# Mutating a minibinder against a Bradyrhizobium SnoaL-like protein

The target is a SnoaL-like domain-containing protein from Bradyrhizobium.

Target sequence: MSTELTEEVQTFFRAYCAAFETLDVEAIADCVAYPSHIVSDGDDVTLIAMSNRQECLAAMSRVVVLHRQLGAPSGRIHGLSIIALSPRLVQASLTMDVLDGTSSPLYDFQASYSLAKFSGAWRIVAIVHNQMPRLLRCIAQRQPGAT

Starting minibinder: RRRRGRSGRDRRRDRRARRERREFIRVFRYFLKELKRLARRTGSKRFKTLAKEVRQALREMRRYPSPPWFRYMKQYYRAFGRNVLRAIREEARR

Modelled complex:
Amino acid sequence: MSTELTEEVQTFFRAYCAAFETLDVEAIADCVAYPSHIVSDGDDVTLIAMSNRQECLAAMSRVVVLHRQLGAPSGRIHGLSIIALSPRLVQASLTMDVLDGTSSPLYDFQASYSLAKFSGAWRIVAIVHNQMPRLLRCIAQRQPGAT
Amino acid sequence: RRRRGRSGRDRRRDRRARRERREFIRVFRYFLKELKRLARRTGSKRFKTLAKEVRQALREMRRYPSPPWFRYMKQYYRAFGRNVLRAIREEARR
């Protein structure tokens, strides 16, 4: 795997993380190709297909709404593992630390992304993650009035 | 029927999701009404923002009624809704 490919993928994830930090659902959707899908785990394993940009905006808005309630936390990626299947196809796995304004951890999660390069731009075609139960626990623990 | 061969368990899961979606819509309509009233009464940006977010959730539930979509979104809606209800109840007790 080339140094250039690795740098391109790292640059992609910096932009993806920044879009969440600014609560910019449009920027998040710009990182995604269609059709694509999300697999998540919580009470049950759930699978949805995102057939178009509007479906992506809807799905990602759920995370953005809750992150706004947490005070627009920052993200820190670590453990980034990149496997190139071809020059334009990558499987990437990472841990995301979600941090408050003092860089203290709010929650973390693991995610795996299938990336494809379309006309010079990297886009997500699949997301598999355990973010949902981690975020929901974090939200439940941050009750107003210190409950 | 396009989904021939689906099990009884799948049909029950789908009926439950459609029922739950209707219930969430009813509850979120109540939230929207209360948040708009509280925003007008208090002038609070918090209640105005929550009202916009509840309105968006309502639009999503109407636009994406399929059981798989609602099952995915439901846990997020429930967590968000609990925080909205708490905000409404806290203000009512002031």

All structures and binding effects here are computed predictions, not laboratory measurements.

## Candidate 1: E60Y/Y64N

Grafting E60Y/Y64N onto the starting design greatly loosens its predicted grip. Originally, Glu60 in binder helix 2 forms a salt bridge with target Arg62, and it joins the loop residue Tyr64 against target Ala58. The variant cannot be placed reliably, and either mutation could be responsible.

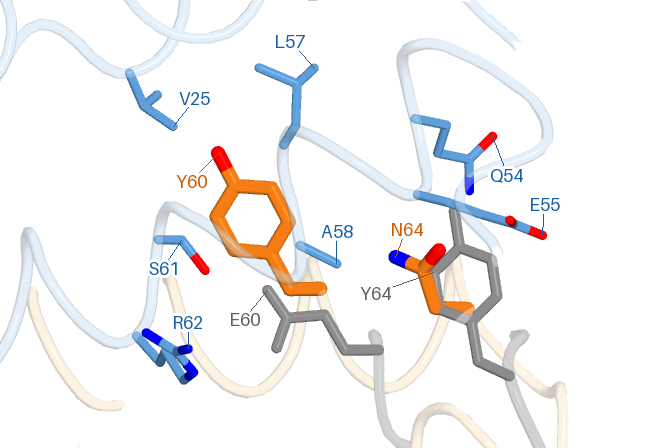
E60Y/Y64N near target Glu55, Ala58 and Arg62, with old side chains gray, new ones orange and target residues blue. Dashes in these pictures mark polar contacts in a single prediction; the text goes by what most predictions agree on, which may be fewer bonds.

## Candidate 2: M61T

Predicted affinity with M61T declines from the starting design. Neither side chain keeps steady contact with the target, so the interface offers no explanation. Threonine's branched side chain may suit binder helix 2 less well.

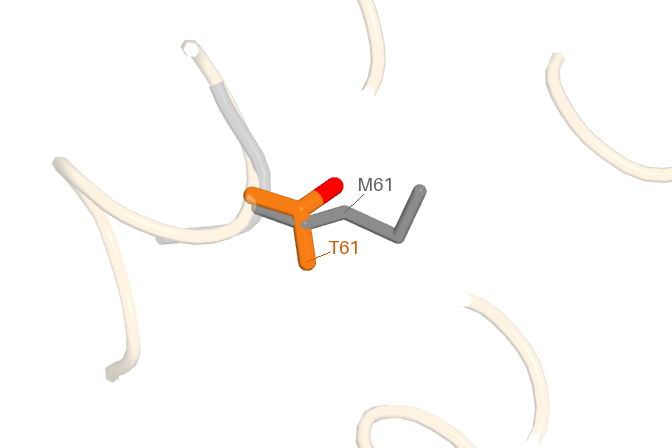
M61T, with no target residue close enough to draw.

## Candidate 3: E60H

The binder with E60H should bind more avidly than the starting design. His60 gives up the salt bridge to target Arg62 but still rests on Ala58. Hydrogen bonds appear from binder Gln56, Tyr72 and Gln75 to target Arg62, His129 and Asp43, respectively, suggesting that the interface settles differently. E60H is carried forward.

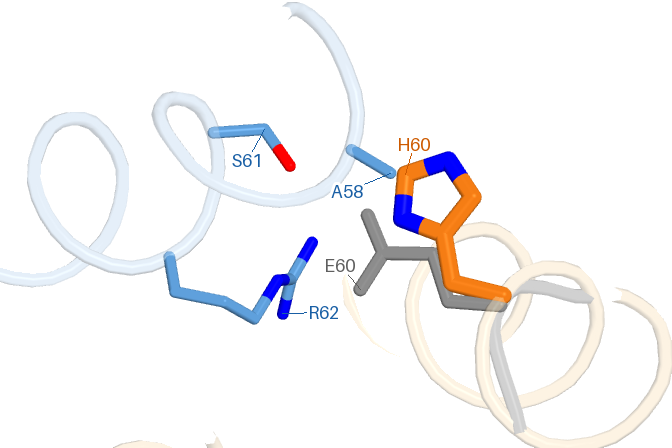
E60H beside target Ala58, Ser61 and Arg62.

## Candidate 4: A57V/R71Y/Y72A/Y76M

A57V/R71Y/Y72A/Y76M sharply weakens modelled binding relative to the best design so far, and no dependable pose emerges. Binder Ala57 and Arg71 only graze the target, but two helix 3 tyrosines make extensive contact. Tyr72 covers target Ile38, Ser40, Thr46, Ile48 and Met132, while Tyr76 lies against Arg62, Val63, Leu66 and Met132. Removing both rings plausibly strips away much of the hydrophobic packing.

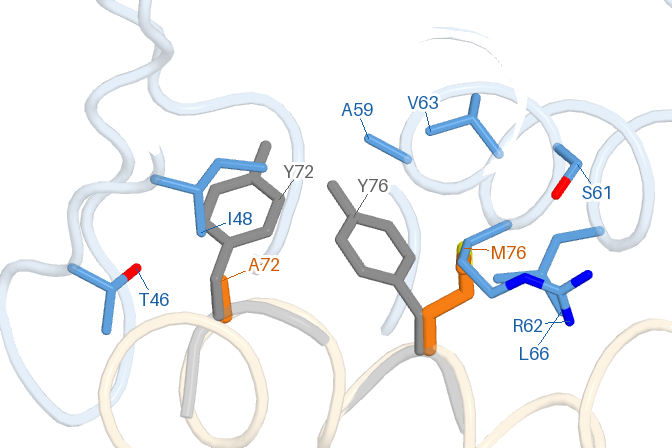
Y76M and Y72A laid onto the earlier pose, near target Thr46, Ile48, Val63 and Leu66.

## Candidate 5: A57L/Y77D

Binding after A57L/Y77D is predicted to be stronger. Where binder Ala57 only brushed target Arg62, leucine packs against Arg62 and Val65 and makes a backbone hydrogen bond to Arg62. Binder Asp77 retains the tyrosine's contact with that arginine and adds a salt bridge.

Binder His60 now engages Arg62 too, although Tyr72 loses target Ile38 and Ser40. Fuller packing and charge pairing could both contribute, and both mutations are kept.

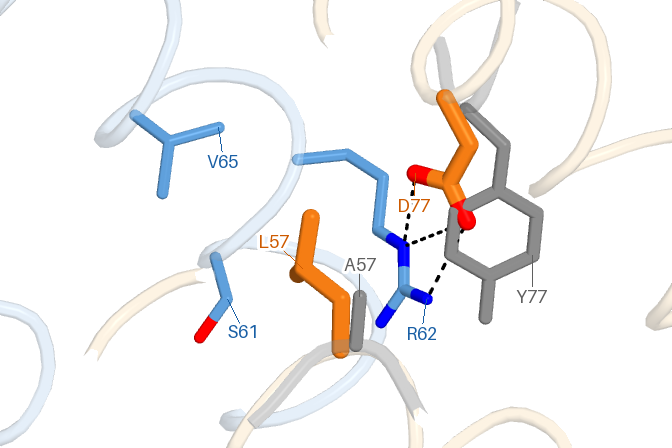
A57L/Y77D around target Ser61, Arg62 and Val65.

## Candidate 6: E53L/Y76V/R82V/N83R

Adding E53L/Y76V/R82V/N83R to the best design so far severely loosens its computed grip, leaving the pose uncertain. Leucine cannot reproduce binder Glu53's salt bridge with target Arg68, and valine has far less reach than Tyr76. Binder Asn83, which hydrogen-bonded to target Gln69 and Gln143, is also replaced, as is the peripheral Arg82. No single cause can be separated out.

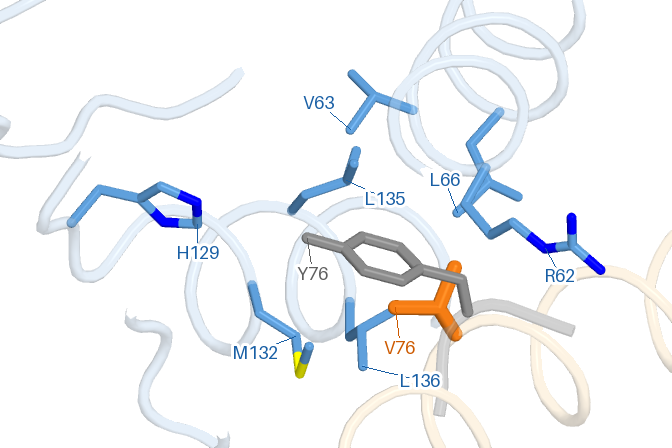
Y76V laid onto the earlier pose, near target Val63, Leu66, Met132 and Leu135.

## Candidate 7: R13N/M73Q/Y76R/R82S

Predicted affinity with R13N/M73Q/Y76R/R82S falls far below the best design so far, with no reliable placement. Binder Arg13 and Arg82 were marginal contacts, whereas Met73 rested on target Arg62. Arginine at binder position 76 would bring a positive charge beside Arg62 and into a largely hydrophobic patch. The results so far suggest Tyr76 matters, though it has never been changed alone.

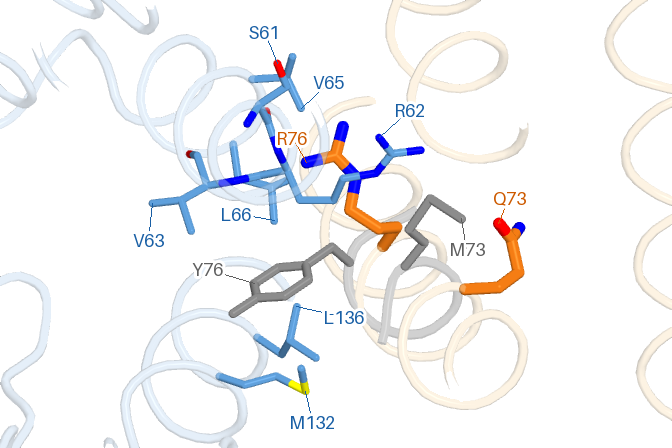
Y76R and M73Q laid onto the earlier pose, near target Arg62, Val63, Leu66 and Met132.

## Candidate 8: Y64F

The binder with Y64F should bind about as avidly as the best design so far. Phenylalanine preserves the loop's contacts with target Glu55 and Ala58 and adds Gln54, while binder Asn83 loses its hydrogen bond to target Gln143. The tyrosine hydroxyl appears dispensable, but the mutation is not adopted here.

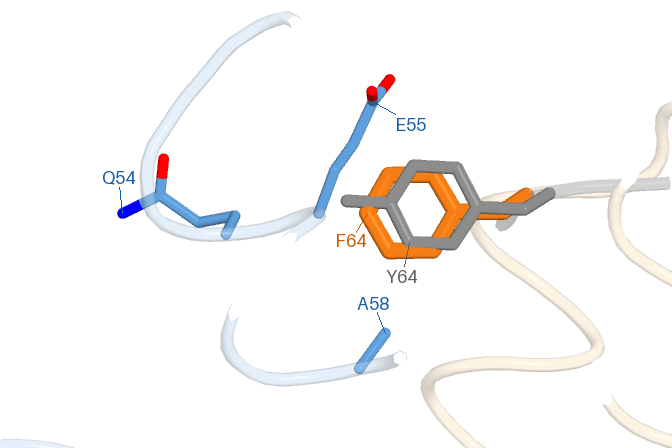
Y64F beside target Gln54, Glu55 and Ala58.

## Candidate 9: L50V/L57Q/P68W/K74A

L50V/L57Q/P68W/K74A greatly weakens predicted binding. Binder Gln57 hydrogen-bonds to target Ser61 but gives up leucine's packing on Arg62 and Val65, and binder His60 also loses Arg62. Binder Trp68 gains packing on target Thr46 and Leu47, while positions 50 and 74 make little or no contact either way. Loosening around Arg62 may outweigh the gains, though no mutation is isolated.

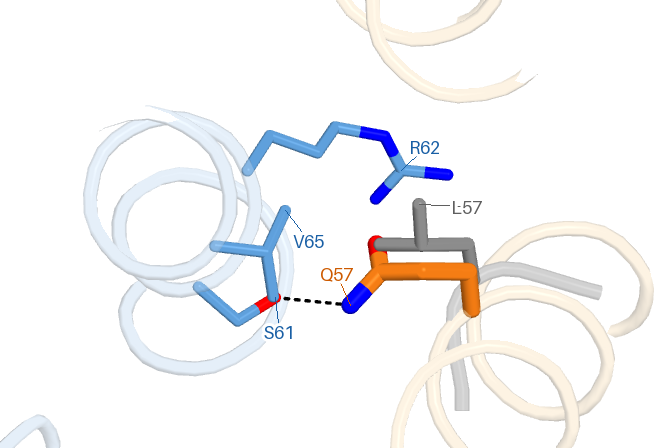
L57Q beside target Ser61, Arg62 and Val65.

## Candidate 10: L38F

Binding after L38F is computed to be much weaker, and the complex has no trustworthy pose. Leu38, in binder helix 1, makes no lasting target contact, so lost contacts cannot account for this. The bulkier ring might disturb the binder's own fold.

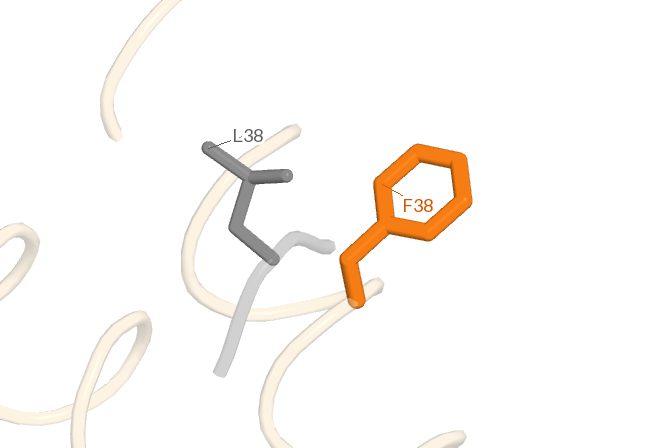
L38F laid onto the earlier pose, with no target residue near enough to show.

## Candidate 11: E53D/Y64F/W69F/N83I

Grafting E53D/Y64F/W69F/N83I onto the best design so far improves its predicted grip. Binder Asp53 preserves the salt bridge with target Arg68 and the contact with Val65. Phe69 keeps tryptophan's packing on target Ile48 and Glu55, exchanging Ala59 for Ala58. Ile83 trades hydrogen bonds for packing on target Ile139, while still touching Gln69.

Binder Phe64 now has no steady contact, and Tyr72 regains target Ser40 and Thr46. Y64F alone made little difference, so the benefit probably involves the other mutations. All four are carried forward.

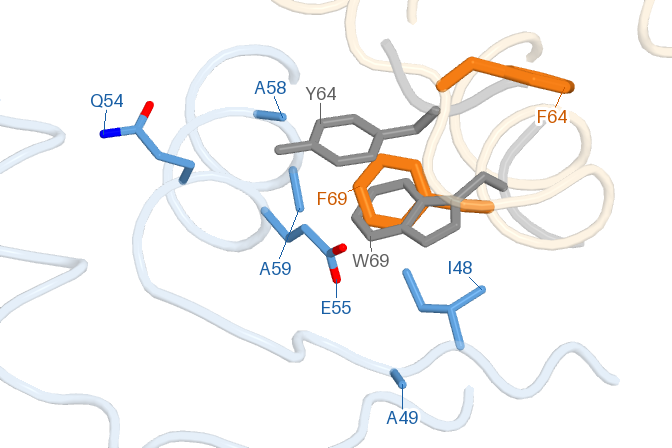
W69F and Y64F near target Ile48, Glu55, Ala58 and Ala59.

## Candidate 12: F69N

Predicted affinity with F69N drops steeply from the best design so far, and no convincing pose remains. Binder Phe69 spans target Ile48 on a strand and Glu55 and Ala58 on a helix. Asparagine is probably too small and polar to cover that surface.

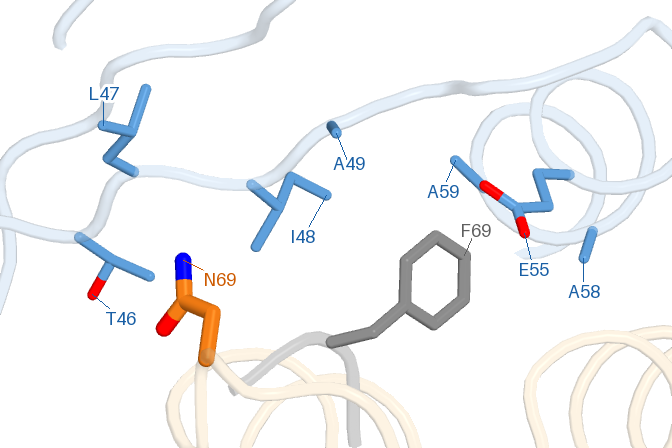
F69N laid onto the earlier pose, near target Ile48, Glu55 and Ala58.

## Candidate 13: T49S/Q75E

The binder with T49S/Q75E should bind roughly as well as the best design so far. Binder position 49 skims target Arg68 with either side chain. Glu75 only brushes target Met132 and Leu136, whereas glutamine packed on Met132. These edge positions seem to tolerate conservative changes, and neither mutation is kept.

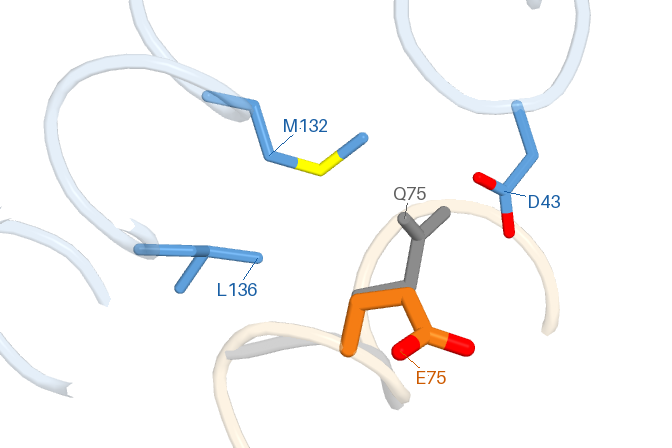
Q75E near target Asp43, Met132 and Leu136.

## Candidate 14: F69H

F69H sharply weakens modelled binding and leaves the pose unresolved. Histidine offers a ring, but a smaller, more polar one than the phenylalanine lying against target Ile48 and Ala58. Together with F69N and the tolerated tryptophan, this suggests that binder position 69 needs hydrophobic bulk.

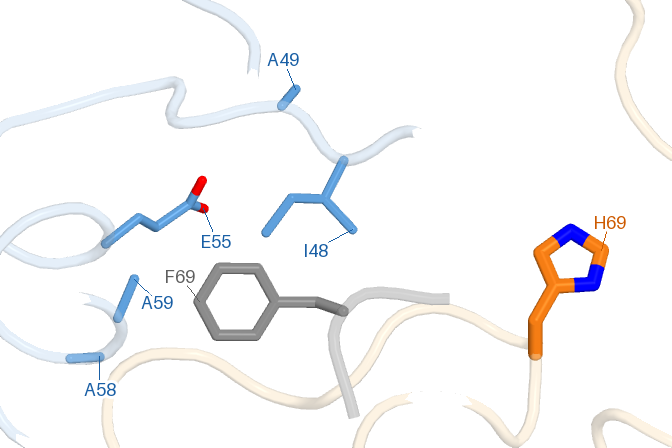
F69H laid onto the earlier pose, near target Ile48, Glu55 and Ala58.

## Candidate 15: L50A/H60N/P65V/Q75S

Binding after L50A/H60N/P65V/Q75S is predicted to be far weaker. Binder Asn60 keeps target Ala58 but loses Arg62, while the shorter Ala50 and Ser75 lose target Gln69 and Met132, respectively. Val65 in the binder's loop only grazes target Ala58. Binder Leu57 also slips off target Ser61 and Val65, so the decline may reflect several losses together.

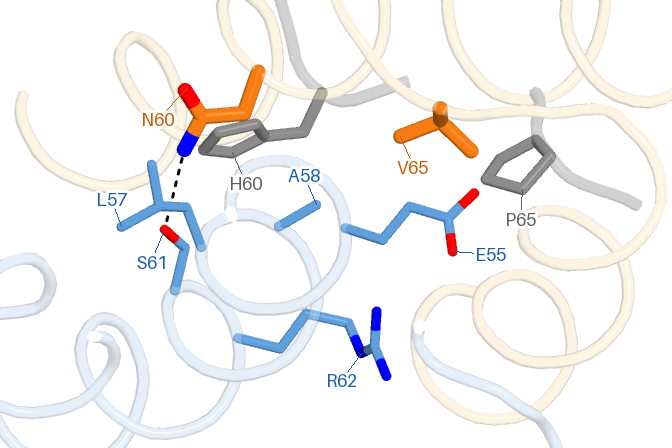
H60N and P65V near target Glu55, Ala58 and Arg62.

## What the predictions favor

The best design overall is candidate 11, carrying E53D/A57L/E60H/Y64F/W69F/Y77D/N83I. It has a confidently modelled interface and is predicted to bind far better than the start.

Final sequence: RRRRGRSGRDRRRDRRARRERREFIRVFRYFLKELKRLARRTGSKRFKTLAKDVRQLLRHMRRFPSPPFFRYMKQYDRAFGRIVLRAIREEARR

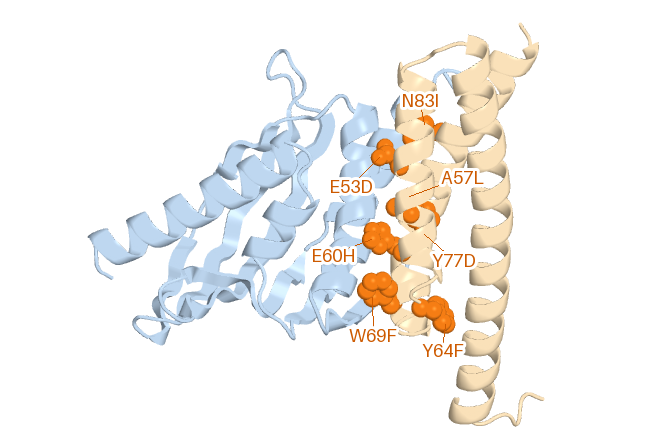
The final complex, with the target pale blue, the binder pale orange and side chains that differ from the start as orange spheres.

The predictions favor a row of large aromatics along binder helix 3. Phe69 covers target Ile48 and Ala58, Tyr72 covers Thr46, Ile48 and Met132, and Tyr76 meets Val63, Leu66, Met132 and Leu135. Binder Phe80 and Ile83 extend the packing to target Val65 and Ile139, respectively.

Target Arg62 is best surrounded by binder Leu57, His60 and Met73, with Asp77 supplying a salt bridge. An acidic residue at binder position 53 pairs with target Arg68.

The clearest things to avoid are smaller polar residues at binder position 69 and, away from the interface, M61T and L38F. Replacing Tyr72 or Tyr76, or making position 57 polar, also looks unfavorable, though that evidence comes only from combined mutations.